# Reading a minibinder interface, round by round

The surface this binder covers lies on DHU75_00955, a UPF0102 protein from Bacteroidales. It spans β-strands that mix aromatic, aliphatic and charged side chains, along with a neighboring lysine-bearing helix. The binder is a 72-residue minibinder.

Target sequence: MIDKRQFVGKKGENAACDYLIKQGHDILFRNWRASHREIDIISIKDGILHIVEVKSKTAPIMVEPIFNVNKSKQKNLEMAAKSFLNSKARYKLPQDLEVVFDVISVIFENDNMHIEYYPQAYIPTYV

Starting binder: MEIPRRLRVDPDDFTDSPESSEPFFVVLYAAGQDGVITREEAQAFYDELDEVRDDAEGAKALYRRYEERAAQ

Predicted complex (target, then binder):
């Protein structure tokens, strides 16, 4: 059922959630979906809603920094965030909610795992 | 104790569609933040909801347990 790439991605998502919890986040949703849109992690910390993308990779990795993100993928994530904010769940959140977009890179090397957290990695381009 | 409206959902809104439980996930977070239930209890409710959210009757039953606990 789960192939190796899916297993690595799921393990990376679990690690990202654990990391965010240790950083004081509360996880609201994992693998949130609406139609063809999805968000890996939605969390909240200090009244700020975090839309989090998780990138899992096995070392050795290509030297590709996080800002080499596909513009189409960034726009899809922004639209997914809008879909979430238009959902019924929104009514249970504060009206003046601040929303930020984060990236977490999870790098597996042998039996070790390294996490790089990039808060506010994107500045939204869609209003 | 009476539960604030923002910490309640309408149990008739639960369907077999997993997204119908989304407001309840947020309510669990808020209830834990306000101390209406402990953070540990909120996590336990969250984990159970994640397991039953595709079953309207399961989600309703869990909500009743939450509501009873939160009213204490």
């Amino acid at each position: 059922m789960i192939d190796k790439r899916q297993f690595v991605g799921k393990k990376g998502e679990n690690a990202a959630c654990d990391y965010l919890i240790k950083q004081g986040h509360d996880i609201l949703f994992r693998n949130w979906r609406a139609s063809h849109r999805e968000i890996d992690i939605i969390s909240i910390k200090d009244g700020i809603l975090h839309i989090v993308e998780v990138k899992s990779k096995t070392a050795p990795i290509m030297v590709e920094p996080i800002f080499n993100v596909n513009k189409s993928k960034q726009k899809n994530l922004e639209m997914a965030a809008k879909s979430f904010l238009n959902s019924k769940a929104r009514y249970k959140l504060p009206q003046d909610l601040e929303v930020v977009f984060d990236v977490i890179s999870v790098i597996f090397e042998n039996d070790n795992m390294h996490i790089e957290y990039y808060p506010q990695a994107y500045i939204p381009t869609y209003v | 104790m009476e539960i604030p409206r923002r910490l309640r959902v309408d149990p008739d809104d639960f369907t077999d569609s997993p997204e119908s439980s989304e407001p309840f996930f947020v309510v669990l977070y808020a209830a834990g933040q306000d101390g209406v239930i402990t953070r540990e209890e909120a996590q336990a409710f969250y984990d159970e909801l994640d397991e039953v959210r595709d079953d309207a009757e399961g989600a309703k039953a869990l909500y009743r347990r939450y509501e009873e606990r939160a009213a204490q």

Every verdict on binding comes from a predicted interface, so structures and outcomes alike are computed, not measured. Each round mutates the best design so far, called the template, and is judged against it. All mutations are in the binder.

## Round 1

Q: Does Ala30Leu + Tyr46Lys compromise recognition of the target?

A: No, predicted recognition improves greatly. In binder helix 1, Ala30 has no steady partner, while the longer leucine just reaches target Lys92. In helix 2, Tyr46 rests against target Leu28 and hydrogen-bonds to its backbone; lysine, a flexible donor, bonds to the backbone of target Ile27 instead.

Binder Glu22 and Val26 also gain contact with target Ala89, and binder Gln33 bonds to target Asp26. The binder may sit better overall, though neither mutation can be credited alone. Both enter the template.

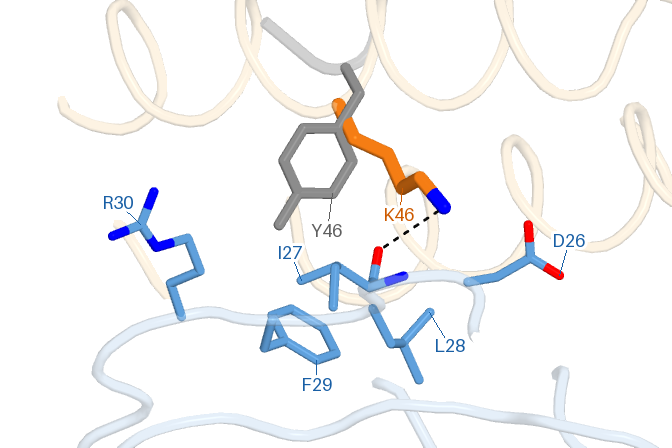
Tyr46Lys, with the old side chain in gray, the new one in orange and target Asp26 through Arg30 in blue. Each close-up shows one of several predicted models, with close polar atoms joined by dashes; some don't hold up in repeat predictions, and the text doesn't count them.

## Round 2

Q: Would the Glu22Val variant be a stronger or a weaker candidate for binding the target?

A: Much weaker, the prediction suggests. Glu22, in helix 1, lies against target Phe29 and Ala89 and hydrogen-bonds to target Trp32 and the Lys88 backbone. Valine's short side chain cannot accept hydrogen bonds, which may be why the variant has no reliable placement. The template stays.

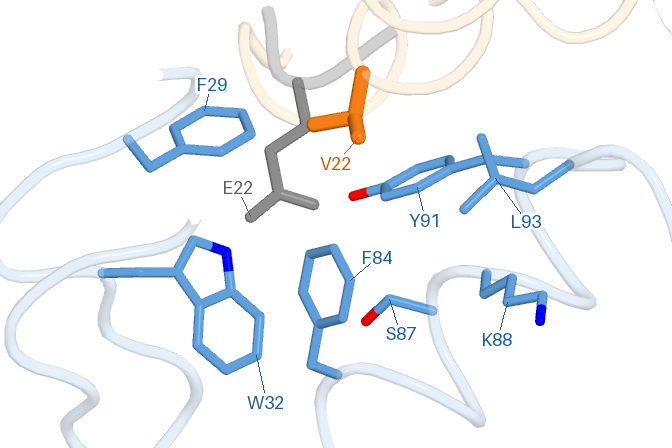
Glu22Val among target residues including Phe29, Trp32 and Lys88.

## Round 3

Q: Does binding rise after Arg8Val + Leu30Lys?

A: No, predicted binding falls sharply, and the binder's position becomes uncertain. In the template, loop residue Arg8 makes a backbone hydrogen bond to target Lys92, which binder Leu30 grazes. A lysine at 30 could repel that target lysine, and valine could reshape the loop, but the effects cannot be separated. Neither mutation is kept.

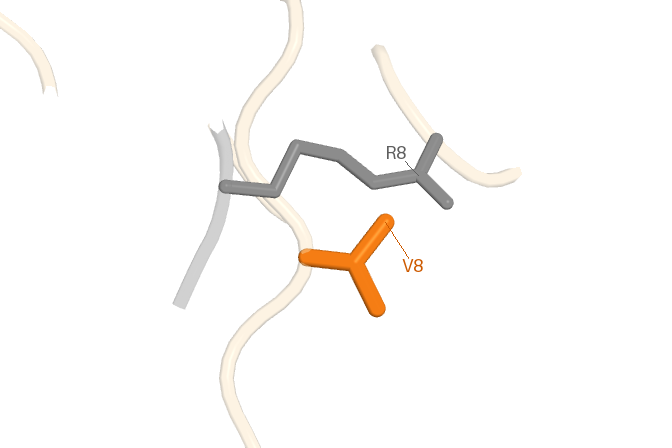
Arg8Val, with the variant laid onto the template's pose and no target residue near enough to draw.

## Round 4

Q: What is the expected affinity change for Phe25Leu + Leu30Lys?

A: A large decrease is expected, with no trustworthy model of the complex. Binder Phe25, in helix 1, normally meets target Phe29. Leucine removes the binder's ring, while Lys30 again puts positive charge near target Lys92. Either could hurt, and the template is unchanged.

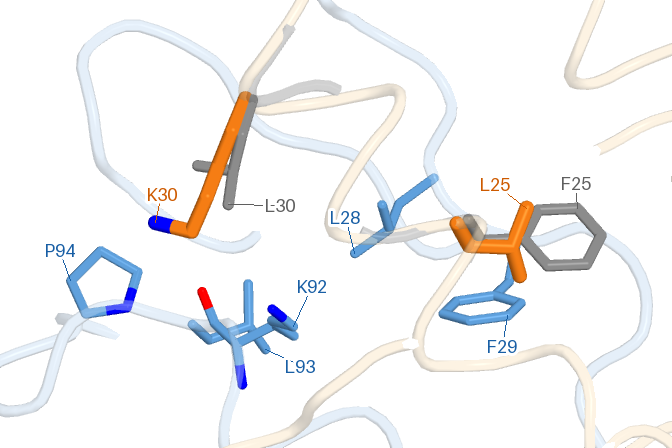
Phe25Leu + Leu30Lys laid onto the template's pose, near target residues including Leu28, Phe29 and Lys92.

## Round 5

Q: Should Glu22Lys + Arg39Ser be considered a gain-of-binding variant?

A: No, it is predicted to lose binding heavily, and no convincing arrangement emerges. Arg39, in helix 2, forms a salt bridge with target Asp26 and a hydrogen bond to the target's Gly24 backbone. Serine lacks both the charge and the reach, while lysine at 22 cannot accept a hydrogen bond from target Trp32. Both sites probably suffer, and the pair is dropped.

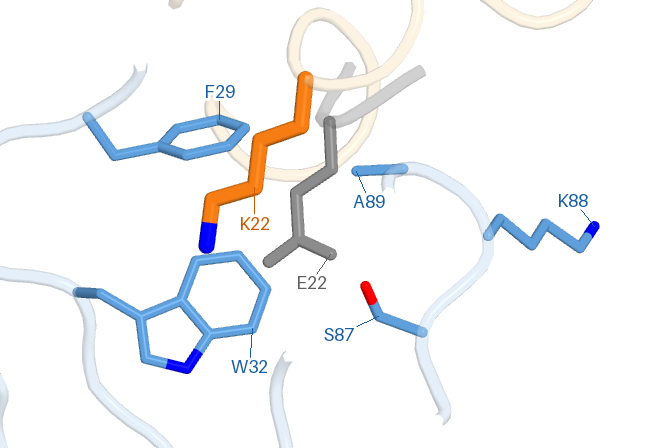
Glu22Lys beside target Phe29, Trp32 and Ser87 through Ala89.

## Round 6

Q: Does Ser20Glu + Gln33Asn compromise recognition of the target?

A: Yes, modelled recognition is badly compromised. Both positions are in helix 1, where Ser20 brushes target Lys88 and Gln33 bonds to target Asp26. Glutamate might seem to suit a nearby lysine, while the shorter asparagine may miss its partner. With the variant's placement unresolved, the cause stays open. The template stands.

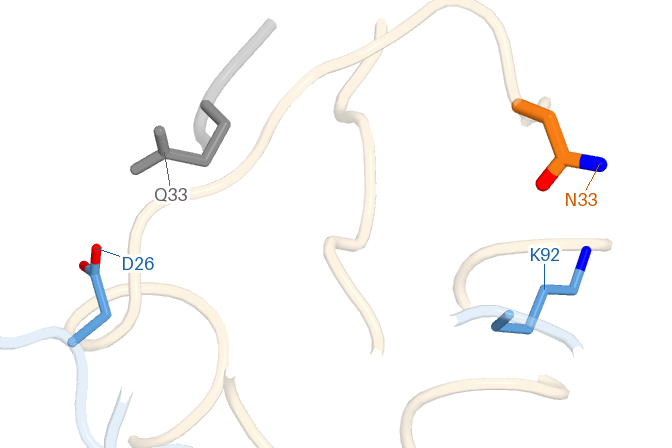
Gln33Asn superposed on the template's pose, with target Asp26 and Lys92.

## Round 7

Q: Would Gln33Ser make a stronger or a weaker candidate?

A: Far weaker, it seems from the prediction, which cannot place the binder with confidence. Serine can donate a hydrogen bond but may be too short to reach target Asp26 as glutamine does. A need for length would also fit the asparagine result. Gln33 stays.

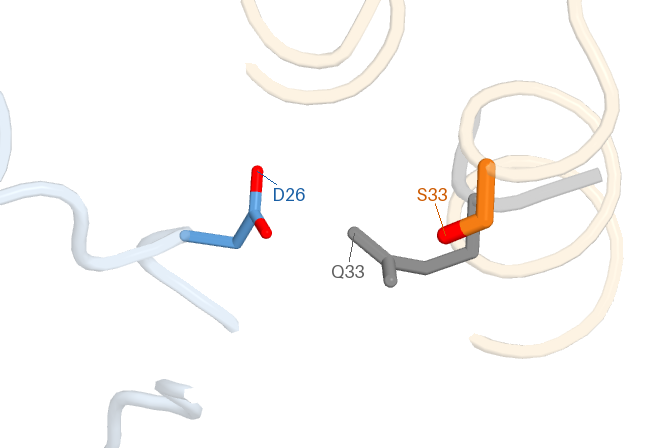
Gln33Ser laid onto the template's pose, with target Asp26.

## Round 8

Q: Does binding rise after Glu22Ala?

A: No, computed binding falls steeply, leaving no dependable docking arrangement. Alanine suits helices well, so valine's poor fit in a helix is unlikely to be the whole story of round 2. Both mutations remove the carboxylate that can pair with the ring NH of target Trp32, a likelier shared cause. Glu22 stays.

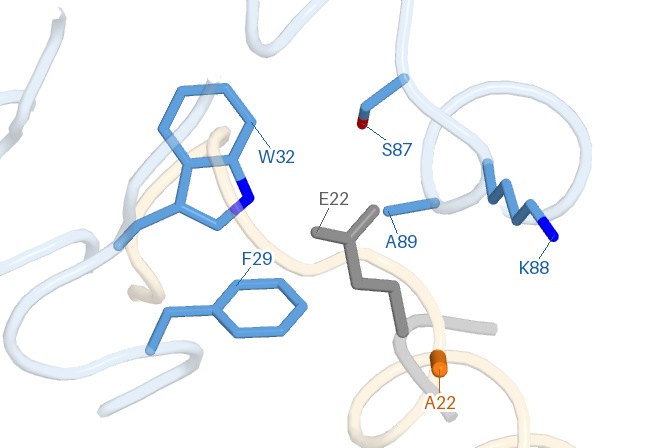
Glu22Ala superposed on the template's pose, near target residues including Phe29, Trp32 and Lys88.

## Round 9

Q: What affinity change is expected for Arg39Gln?

A: A large predicted decrease. Glutamine only skims target Asp26, giving up arginine's salt bridge there and its bond to the target's Gly24 backbone. Polarity alone appears insufficient: this site seems to need a long, positively charged side chain. The template keeps Arg39.

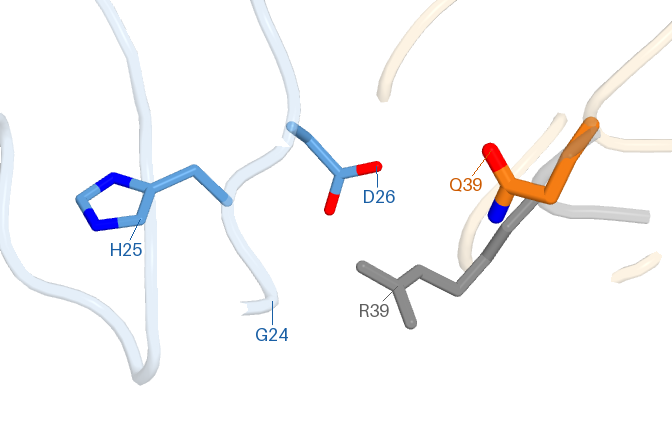
Arg39Gln with target Gly24, His25 and Asp26.

## Round 10

Q: Should Tyr29Phe be considered a gain-of-binding variant?

A: No, it shows a large loss of predicted binding. Either ring, projecting from helix 1, nestles against target Asp26, Leu28 and Ile44. Elsewhere, however, binder Gln33 loses its hydrogen bond to target Asp26, and binder Arg39 its bond to the target's Gly24 backbone. The hydroxyl may help organize this polar patch, though the ring's own contacts do not explain the loss. Tyr29 stays.

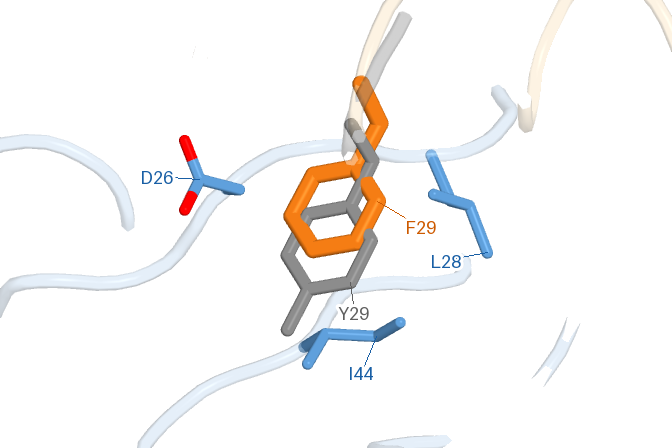
Tyr29Phe with target Asp26, Leu28 and Ile44.

## Round 11

Q: Does Phe25Leu on its own compromise recognition?

A: Yes, predicted recognition suffers severely. Leucine still meets target Phe29, and binder Leu30 settles against target Lys92. But binder Glu22 leaves target Ala89, and backbone hydrogen bonds vanish between binder Arg5 and target Lys92 and between binder Arg39 and target Gly24. Swapping a flat ring for a branched side chain may shift how the binder sits. The mutation is dropped.

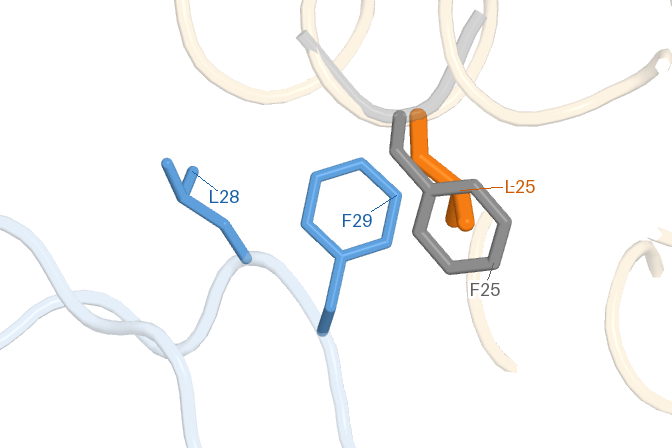
Phe25Leu with target Leu28 and Phe29.

## Round 12

Q: Would Phe25Gln be a stronger or a weaker candidate?

A: Weaker in the prediction, though less drastically than leucine. Glutamine keeps contact with target Phe29 and adds a hydrogen bond to the target's Leu28 backbone, perhaps a partial compensation. Binder Glu22, Gln33 and Arg39 lose their respective links to target Ala89, Asp26 and Gly24. The template keeps Phe25.

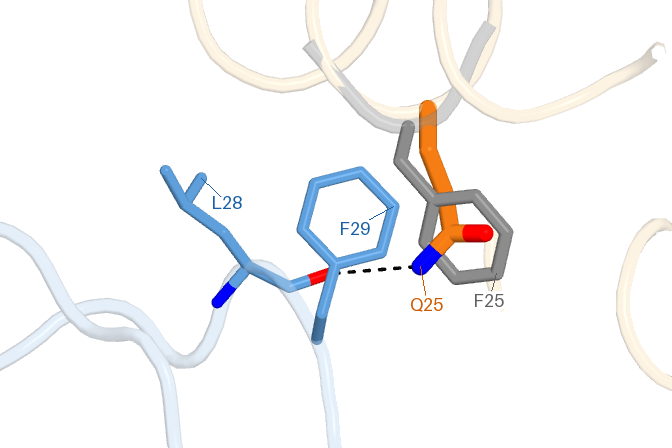
Phe25Gln with target Leu28 and Phe29.

## Round 13

Q: Does binding rise after Glu22Ile + Gln43Phe?

A: No, predicted binding falls a long way, and the complex has no well-defined geometry. Gln43, in helix 2, normally leans on target Ile21. Isoleucine removes Glu22's side-chain hydrogen bonding, which could suffice to explain the result, so little can be concluded about phenylalanine at 43. Neither is kept.

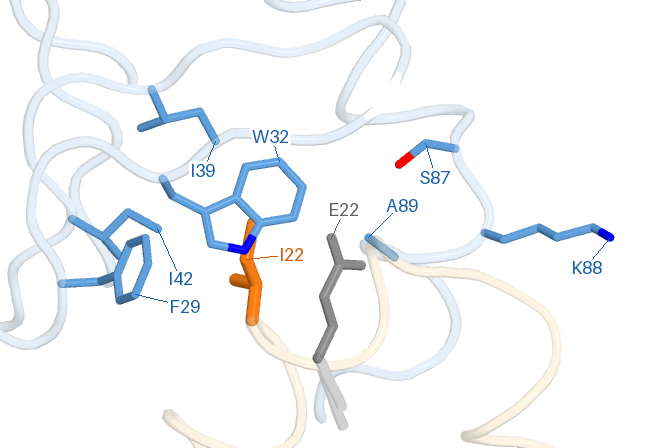
Glu22Ile among target residues including Phe29, Trp32 and Lys88.

## Round 14

Q: What is the expected affinity change for Phe25Trp + Lys46Arg?

A: A large computed decrease. Tryptophan retains contact with target Phe29 and bonds to the target's Leu28 backbone, and binder Tyr29 gains a bond to target Asp26. Arginine, however, merely grazes target Ile27, losing lysine's hydrogen bond to that backbone. Binder Arg5, Glu22 and Arg39 lose the same contacts as in round 11. Either bulkier side chain could disturb the fit, and the template stands.

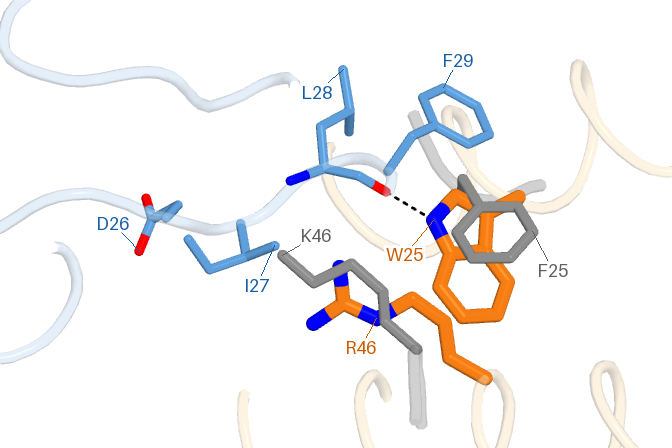
Phe25Trp + Lys46Arg along target Asp26 through Phe29.

## Round 15

Q: Should Pro23Ile be considered a gain-of-binding variant?

A: Yes, it gains predicted binding. Pro23, in helix 1, contacts target Lys88, whereas isoleucine reaches target Lys92 as well. A lysine's hydrocarbon stem offers nonpolar surface, which plausibly suits isoleucine.

Binder Tyr29 and Leu30 now press against target Leu93 and Lys92 respectively, and binder Arg53 bonds to the target's Arg30 backbone. The gain comes even though binder Arg5 and Arg8 lose their backbone bonds to target Lys92, and binder Glu22 leaves target Ala89. Ile23 joins the template.

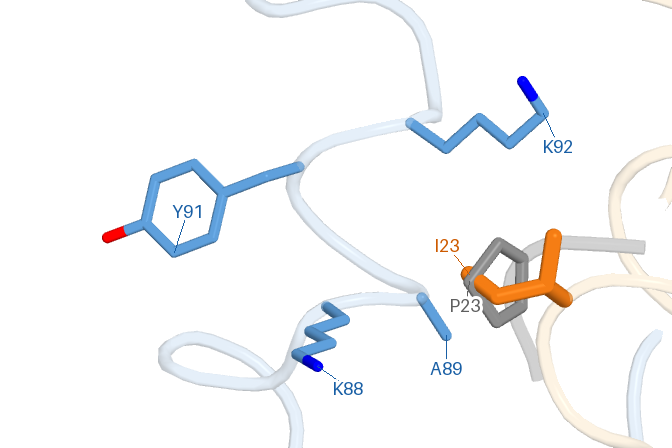
Pro23Ile with target Lys88, Ala89, Tyr91 and Lys92.

## Round 16

Q: Does Arg5Glu compromise recognition of the target?

A: No, predicted recognition improves. This loop position has no steady target contact before or after, so the contacts do not explain the result. A negative charge might suit the target's lysine-rich patch from a distance, but that is conjecture. Glu5 joins the template.

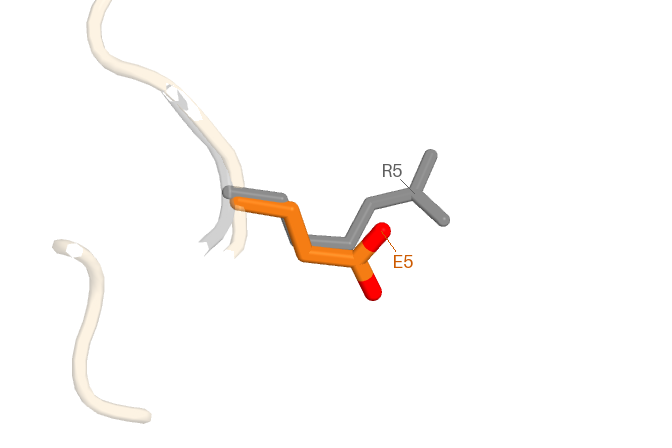
Arg5Glu, with no target residue close enough to draw.

## What this target wants

The best design carries Arg5Glu + Pro23Ile + Ala30Leu + Tyr46Lys and ranks far above the start in predicted binding.

Final binder: MEIPERLRVDPDDFTDSPESSEIFFVVLYLAGQDGVITREEAQAFKDELDEVRDDAEGAKALYRRYEERAAQ

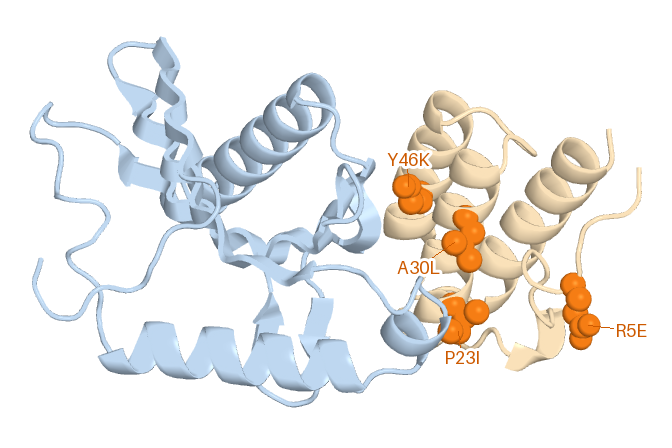
The whole final complex, with the target in pale blue, the binder in pale orange and side chains that differ from the start as orange spheres.

Along binder helix 1, the predictions favor Glu22 as a hydrogen-bond acceptor for target Trp32, Phe25 against target Phe29, and Tyr29, hydroxyl included, over target Asp26, Leu28, Ile44 and Leu93. The binder's aliphatic Ile23, Val26, Val27 and Leu30 gather around target Lys92. Glutamine is preferred to serine at binder position 33, although its bond to target Asp26 is not a steady feature of the final interface.

From helix 2, the predictions favor long polar side chains. Arg39 pairs with target Asp26 and the Gly24 backbone, while binder Gln43 and Lys46 both bond to the backbone of target Ile27. Support for Leu30, Gln43 and Lys46 is less direct, since none is mutated alone.

The changes to avoid, on these predictions, are nonpolar replacements for Glu22, a neutral residue at 39, phenylalanine at 29, and leucine or glutamine at 25. Lysine at 22 or 30 and tryptophan at 25 fare poorly too, though they appear only in combinations. Keeping a local contact, or even adding a hydrogen bond, may not be enough when contacts elsewhere in the interface slip.